# Substitutions in a nanobody directed at a metal-transporting ATPase

The target was a lead, cadmium, zinc and mercury transporting ATPase from Cystobacterineae, possibly a single domain of it.

Target sequence: MEISVTSKGFEPASVTVKAGHTVRLVITRKTDRTCAKEIILDDLGINQPLPLDTPVTLEFTPSESGTLRYACAMDHIGGIVTIQ

Starting nanobody (VHH) sequence: EVQLVESGGGLVQPGGSLRLSCAASGRTDSIYFLAWFRQAPGQEREFVAGISLRLGITLYADSVRGRFTNSRDNSKNTLYLQMNSLRAEDTAVYYCAAGEAGKGRKMTSPGSYAYWGQGTLVTVSS

Predicted structure:
């Protein structure tokens, strides 16, 4: 599952996965013109730096359905992982 | 006030297994993270494994990934750490910690946790 940070924000801004399955997010920041120089997943307690043009992998296995928001530190742009 | 009680530590040979338990009691409805940290003599407290309770998502330190498994009792506020393939470098006092929800909390950071147990000693020695 790939996510890019562009001038428009996180692309895609919506991802659907299944509970009980390992989710692998590969996040690459493609621009310097963004607040998303790090990705924040407060529900996981994760604050992960996103170096320019450098893929970063986050891996986890949710056991419950729900939604998981990812965002920049200022919470101006973000996206949602829907866990079914 | 949340109370955390660890158990299950002991002496084990390299390659052996232990299962640690952390029982949480008190006002646990505000607890968002449960985690295991460890501290060897002369070292800083190190994140081992933790769980985000709302989604049931577990994170592991790289040094234990594939060897240690977090799990929970669905009906109880009890966190387990199954430790397999133990090595001498796993020798430490293991602490259970509980953290409340909050913006900017880091599961791997001791500063994000308000409640700590007294610790249980794990010794891996031939």
């Amino acid at each position: 599952m790939e996510i890019s940070v562009t001038s428009k924000g996180f692309e895609p801004a919506s991802v659907t996965v299944k509970a009980g399955h390992t989710v692998r997010l590969v996040i690459t920041r493609k621009t310097d013109r963004t607040c998303a120089k790090e990705i924040i997943l407060d529900d996981l307690g994760i604050n992960q730096p996103l170096p320019l043009d450098t893929p970063v992998t986050l891996e986890f296995t949710p056991s419950e359905s729900g939604t998981l928001r990812y965002a920049c530190a200022m919470d101006h742009i973000g996206g949602i992982v829907t866990i079914q | 006030e949340v109370q955390l009680v660890e158990s299950g530590g002991g002496l084990v040979q390299p390659g052996g297994s232990l299962r640690l338990s952390c029982a949480a009691s008190g006002r646990t409805d505000s607890i968002y993270f449960l985690a295991w940290f460890r501290q060897a003599p002369g070292q800083e407290r190190e994140f081992v494994a933790g769980i985000s309770l709302r989604l049931g998502i577990t994170l592991y330190a790289d040094s234990v990934r594939g060897r240690f498994t977090n799990s929970r009792d669905n009906s109880k506020n009890t966190l387990y750490l199954q430790m397999n393939s133990l090595r001498a470098e796993d020798t430490a006092v293991y602490y259970c910690a509980a953290g409340e929800a909050g913006k900017g909390r880091k599961m791997t950071s001791p500063g994000s946790y308000a409640y700590w147990g007294q610790g249980t000693l794990v010794t891996v020695s031939s």

The site comprised a helical turn of the target (Asp42, Asp43, Leu44), the following strand (Gly45 to Asn47), a loop from Thr61 to Ser65, and the strand residues Phe60, Gly66, Thr67, Leu68 and Ile83. Residues are numbered sequentially along each chain, without an antibody numbering scheme.

None of these nanobodies was made or assayed; their structures and the effects on binding are all predictions. Each variant was built from and compared with the best design so far, called the template.

1. Leu59Ile changed a binder CDR2 leucine that rested against target Ile46. The substitution was predicted to be neutral, and the template was kept. Isoleucine only grazed target Ile46, Glu59 and Phe60, which suggested that close packing at this position mattered little.

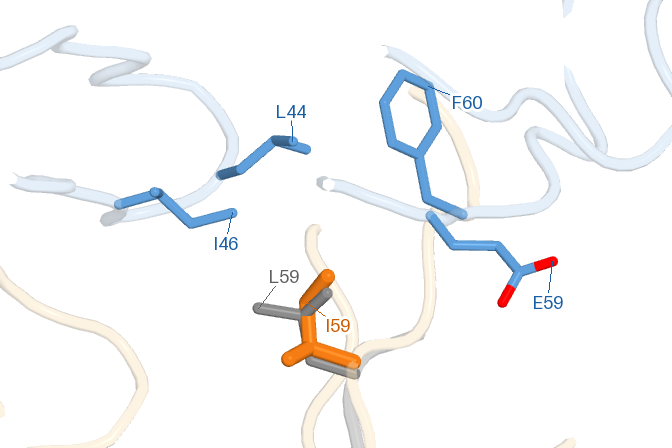
Leu59Ile, with the old side chain in gray, the new one in orange, and target Leu44, Ile46, Glu59 and Phe60 in blue. Here and below, any dashes link polar atoms that lie close in one sampled model; the description keeps to bonds found in a majority of the models.

2. Leu55His + Ile57Phe replaced two aliphatic CDR2 residues. Binder Leu55 lay against target Gly66, Leu68 and Ile83, its backbone hydrogen-bonded to those of Ser63 and Glu64, while binder Ile57 touched target Leu44, Phe60 and Pro62. The pair was predicted to be deleterious and was dropped. The variant could not be placed reliably on the target. Rings may have fitted this nonpolar surface poorly, but neither substitution could be blamed individually.

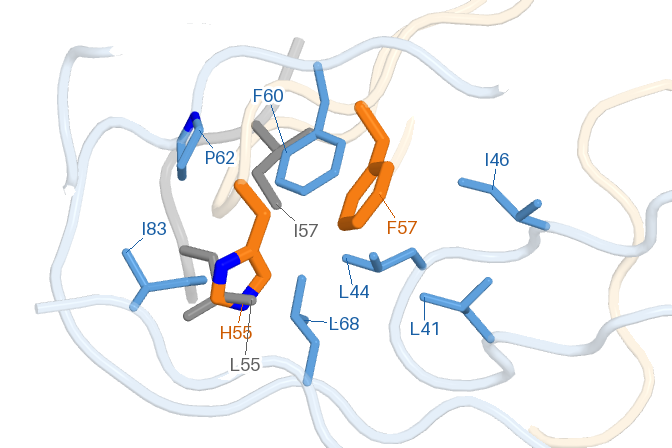
Leu55His + Ile57Phe among target residues including Leu44, Phe60, Pro62, Leu68 and Ile83.

3. Tyr32Pro + Leu55Ile altered a CDR1 tyrosine that touched and hydrogen-bonded to target Asp43, along with the leucine beside target Leu68 and Ile83. Predicted to be deleterious, the combination was set aside. Its binding geometry was uncertain. Proline restricts the backbone and isoleucine branches closer to it than leucine does, so either could have distorted its loop.

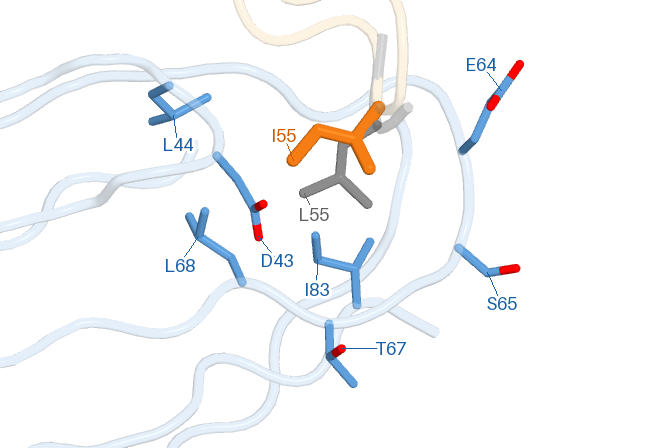
Leu55Ile near target Glu64, Thr67, Leu68 and Ile83.

4. Ser52Tyr enlarged a CDR2 residue that hydrogen-bonded to the backbone of target Asp43. The predicted effect was neutral, so serine stayed. Tyrosine leaned on target Asp43 and Leu44, but binder Arg54 lost its links to target Asp43 and Thr67, and binder Gly56 lost its bond to the backbone of target Ser63. The added packing may have offset these polar losses.

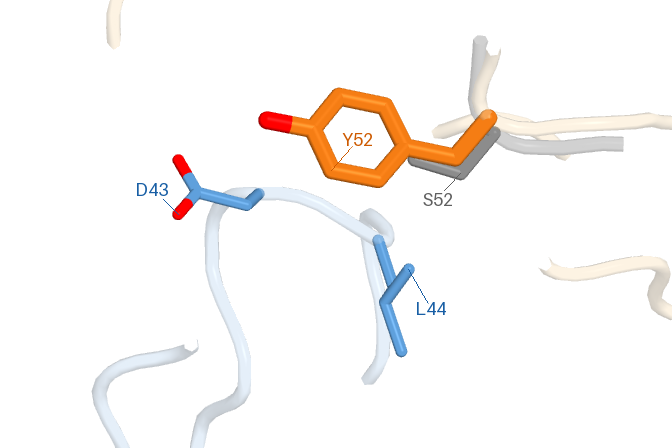
Ser52Tyr beside target Asp43 and Leu44.

5. Leu55Trp exchanged the leucine lying against target Gly66, Leu68 and Ile83 for the largest aromatic residue. This was predicted to be deleterious, and leucine was retained. No dependable arrangement of the complex emerged. Because tryptophan is also hydrophobic, the result suggested that size and shape mattered here.

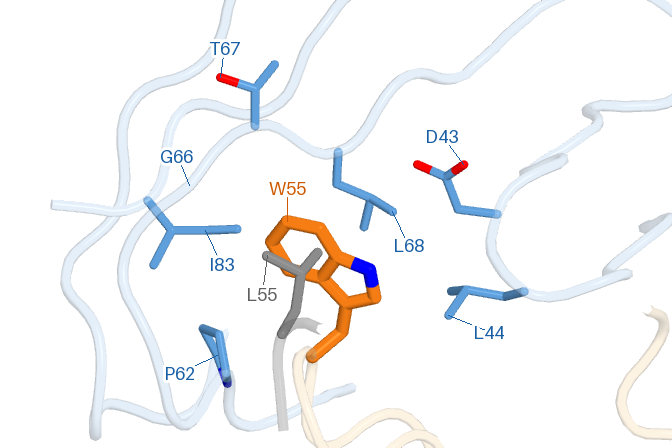
Leu55Trp with target Pro62, Gly66, Leu68 and Ile83.

6. Gly56Ala added a methyl group to a CDR2 residue whose backbone hydrogen-bonded to target Ser63. The change was predicted to be deleterious and was not kept. Its contacts could not be assigned. Glycine adopts backbone angles that are costly for other residues, and the CDR2 turn may have depended on that freedom.

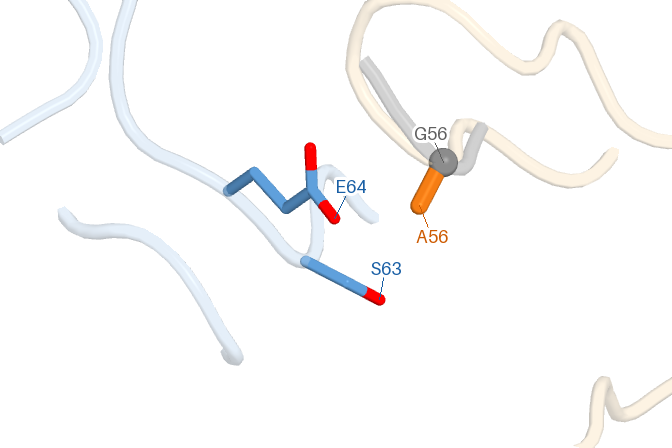
Gly56Ala next to target Ser63 and Glu64.

7. Phe33Asn replaced a CDR1 ring that covered target Asp43, Leu44 and Gly45. The prediction was deleterious, leaving the template unchanged. The variant's placement was unclear, but a small polar amide would probably cover target Leu44 less well than a phenyl ring.

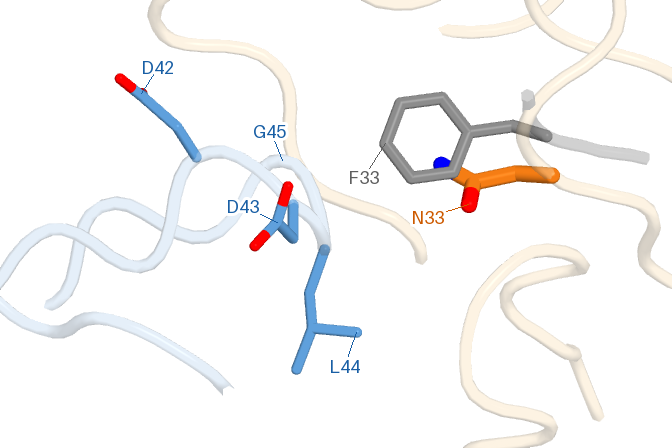
Phe33Asn with target Asp42, Asp43, Leu44 and Gly45.

8. Gly56Phe put an aromatic side chain on the glycine that bonded to target Ser63. It was predicted to be deleterious and was discarded. Although no trustworthy structure resulted, the similar outcome with alanine pointed to the loss of glycine more than to the bulk of the ring.

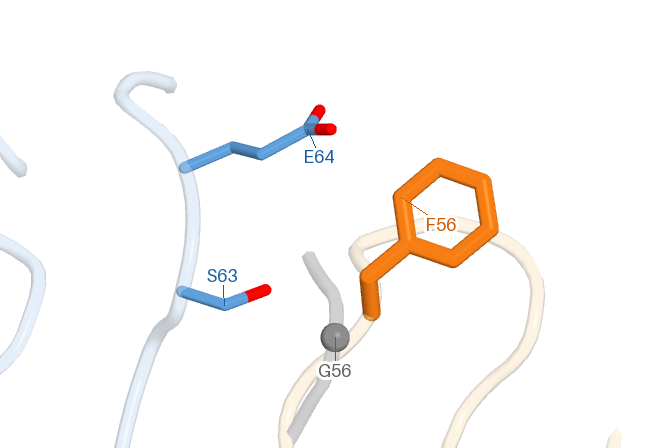
Gly56Phe beside target Ser63 and Glu64.

9. Leu55Asn + Lys106Tyr changed the leucine beside target Leu68 and Ile83 and a CDR3 lysine that lay along target Asn47. Together they were predicted to be strongly deleterious, and neither was kept. The new contacts were unresolved. Placing a polar amide against nonpolar side chains was a plausible cost, although the share due to Lys106Tyr was unknown.

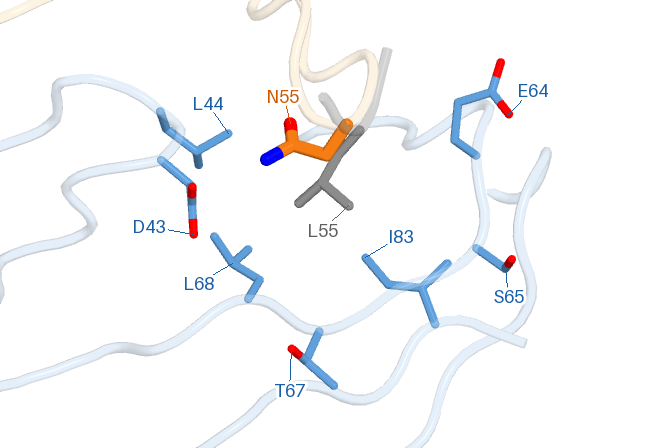
Leu55Asn, overlaid on the template's pose, near target Glu64, Thr67, Leu68 and Ile83.

10. Arg54Ser shortened a CDR2 residue that formed a salt bridge with target Asp43 and a hydrogen bond to the backbone of Thr67. A deleterious effect was predicted, so arginine remained. The complex was poorly defined. Serine has neither the charge nor the reach for those interactions, yet variant 4 had lost them without a net penalty, so their loss may not be the whole explanation.

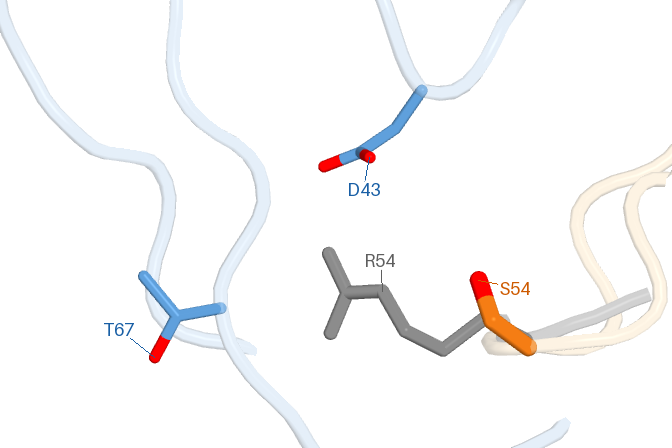
Arg54Ser with target Asp43 and Thr67.

11. Arg54Asn + Gly56Arg removed the arginine paired with target Asp43 and introduced another at the glycine facing target Ser63. This variant was predicted to be deleterious and was rejected. It gave no reliable contacts to inspect. Both positions had been sensitive when changed alone, so either substitution could have been responsible.

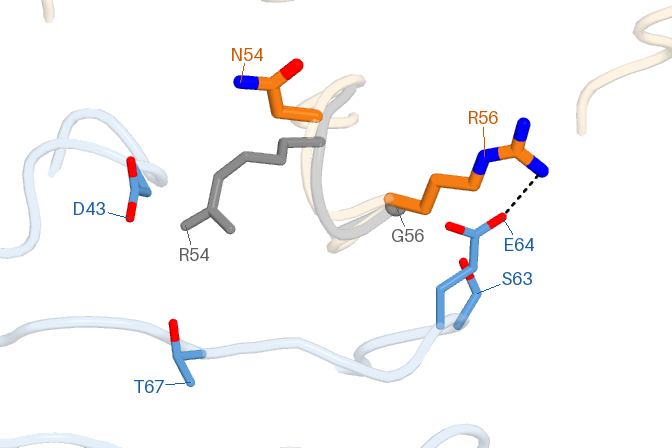
Arg54Asn + Gly56Arg with target Asp43, Ser63, Glu64 and Thr67.

12. Tyr32Phe removed the hydroxyl from the CDR1 tyrosine that hydrogen-bonded to target Asp43. The outcome was predicted to be neutral, and the template stood. Phenylalanine still touched Asp43 without the hydrogen bond, and binder Lys106 lost contact with target Asn47. Neither lost interaction appeared to contribute much.

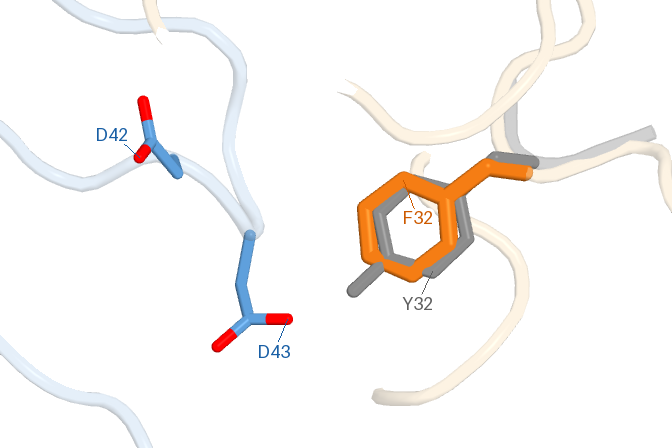
Tyr32Phe near target Asp42 and Asp43.

13. Tyr32His put a smaller, polar ring in place of the same tyrosine at target Asp43. It too was predicted to be neutral and was not adopted. Histidine hydrogen-bonded to the Asp43 backbone, binder Ser52 gained contact with target Leu44, and binder Lys106 again left target Asn47. Position 32 seemed to accept rings of differing polarity.

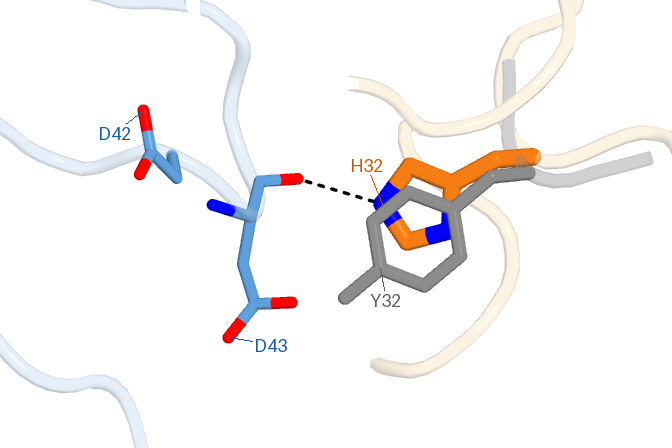
Tyr32His near target Asp42 and Asp43.

14. Ile31Thr changed a CDR1 residue that had no persistent contact with the target. The substitution was predicted to be beneficial, and this variant became the template. Threonine made no lasting contact either, so its contacts did not explain the gain. An indirect effect on the shape of the loop was one possibility.

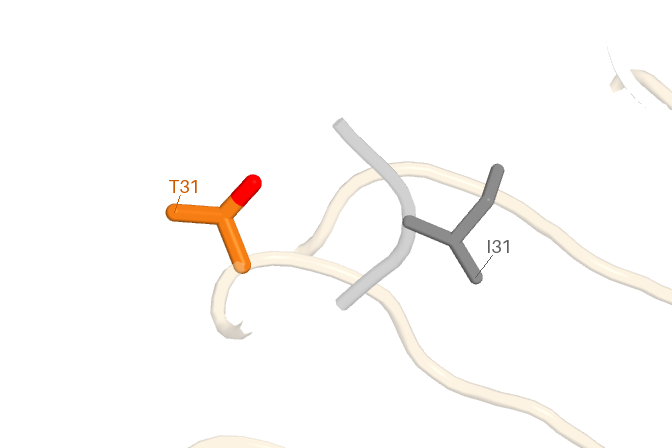
Ile31Thr, with the Ile31 binder overlaid on the variant's pose and no target residue near enough to be drawn.

15. Leu55Tyr placed a phenol ring where leucine met target Gly66, Leu68 and Ile83. The effect was predicted to be strongly deleterious, and the Thr31 template was kept. The variant had no well-defined position on the target. As with tryptophan, a large flat ring probably could not match the fit of leucine.

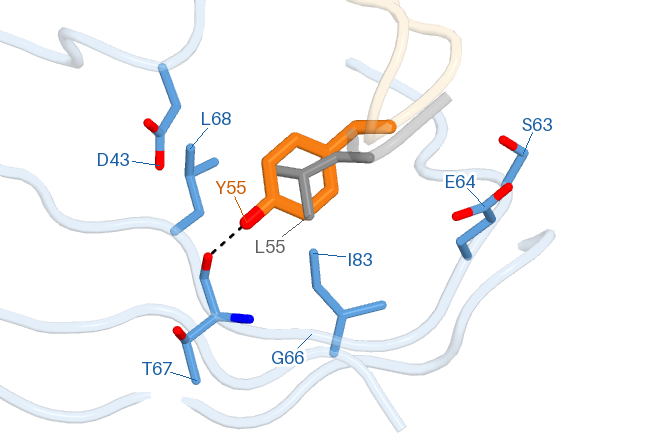
Leu55Tyr with target Ser63, Glu64, Gly66, Leu68 and Ile83.

16. Gly56Tyr replaced the glycine whose backbone bonded to target Ser63. Tyrosine was predicted to be deleterious and was not carried forward. Its interactions remained uncertain, but the result agreed with the idea that this turn needed glycine's flexibility or its lack of a side chain.

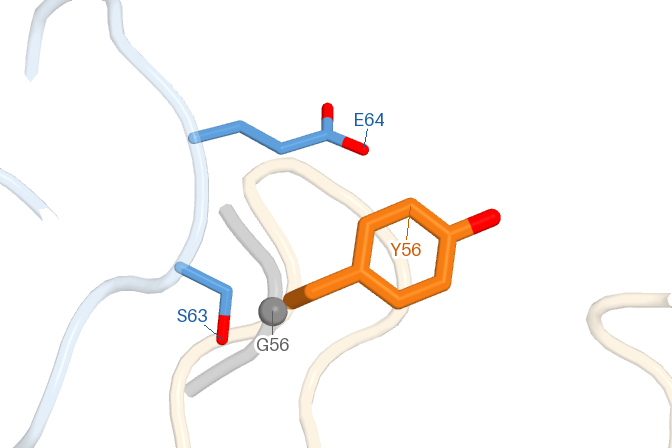
Gly56Tyr beside target Ser63 and Glu64.

17. Leu55Glu introduced a negative charge at the leucine touching target Leu68 and Ile83. Predicted to be strongly deleterious, it was discarded. No binding mode could be settled on. A carboxylate is costly to remove from water and would gain little from these nonpolar residues; nearby target Asp43 and Glu64 might also have repelled it.

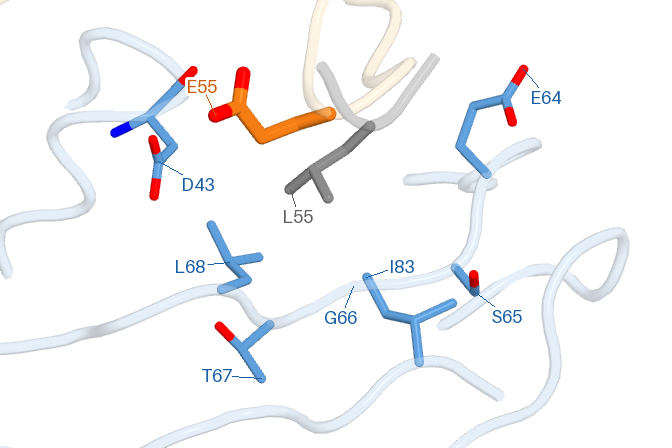
Leu55Glu, overlaid on the template's pose, with target Asp43, Glu64, Leu68 and Ile83.

18. Ser52Asn + Met107Arg changed the serine bonded to the backbone of target Asp43 and a CDR3 methionine that touched target Leu44 and paired, backbone to backbone, with Gly45. The combination was predicted to be beneficial, and both substitutions joined Thr31 in the template. Asn52 kept the bond to Asp43 and also reached Leu44. Arg107 kept the backbone pairing and lay against Gly45 instead of Leu44. Elsewhere, binder Leu59 gained contact with target Leu44, the backbone of binder Gly104 bonded to target Asp42, and binder Phe33 lost contact with target Asp43. A closer fit around the helical turn may have helped, as may a positive charge near an acidic surface, but the effects of the two substitutions could not be separated.

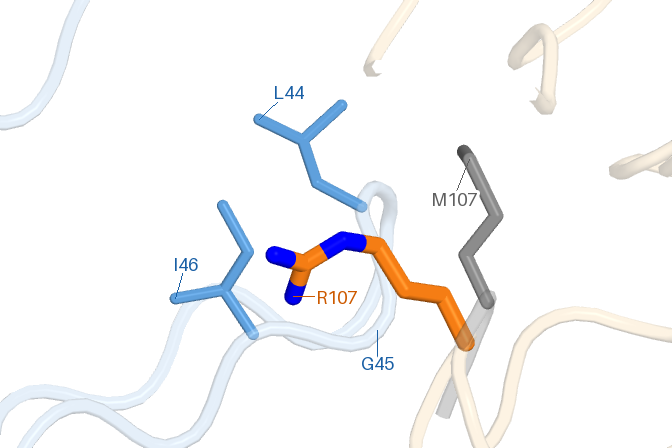
Met107Arg along target Leu44, Gly45 and Ile46.

19. Arg105Phe replaced a CDR3 arginine that only brushed target Gly45 and Asn47. It was predicted to be strongly beneficial and was taken into the template. The phenyl ring settled against target Leu44 and Gly45. Binder Gly102 formed a backbone-to-backbone hydrogen bond with target Asp42, while binder Gly104 lost its bond to that residue. The gain probably came from trading a flexible, charged side chain for a ring able to cover the leucine and the backbone left exposed at Gly45.

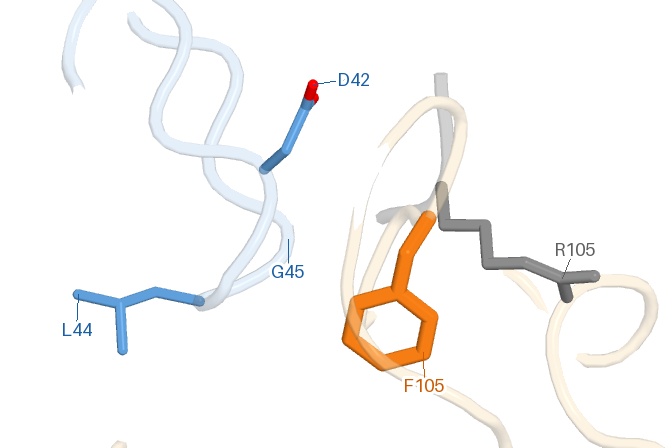
Arg105Phe with target Asp42, Leu44 and Gly45.

The best design carried Ile31Thr + Ser52Asn + Arg105Phe + Met107Arg. It was predicted to be a large improvement on the starting nanobody, and its interface was modelled with confidence.

Final sequence: EVQLVESGGGLVQPGGSLRLSCAASGRTDSTYFLAWFRQAPGQEREFVAGINLRLGITLYADSVRGRFTNSRDNSKNTLYLQMNSLRAEDTAVYYCAAGEAGKGFKRTSPGSYAYWGQGTLVTVSS

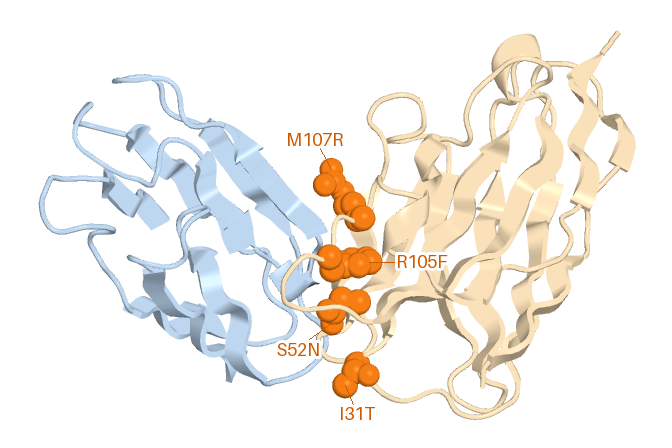
The final complex, with the target in pale blue, the binder in pale orange, and the side chains that differ from the start as orange spheres.

The predictions favored a binder that surrounded target Leu44 with largely nonpolar contacts and hydrogen-bonded to the target's backbone at Asp42, Asp43, Gly45, Ser63 and Glu64. In CDR2, this meant aliphatic Leu55 against target Leu68 and Ile83, glycine at 56, and the long, positive Arg54 near target Asp43. Binder Ile57 lay on target Leu44, Phe60 and Pro62, although it was never varied alone. Aromatic rings were favored at binder positions 33 and 105, both over target Leu44, with Phe105 giving the largest predicted gain. Binder Asn52 and Arg107 were favored as a pair, and Thr31 without any steady contact.

Other rings at binder position 32 and isoleucine at 59 were tolerated but brought no predicted benefit. The predictions argued against aromatic or acidic residues at 55, any of the side chains tried at 56, and small polar replacements for Phe33 or Arg54.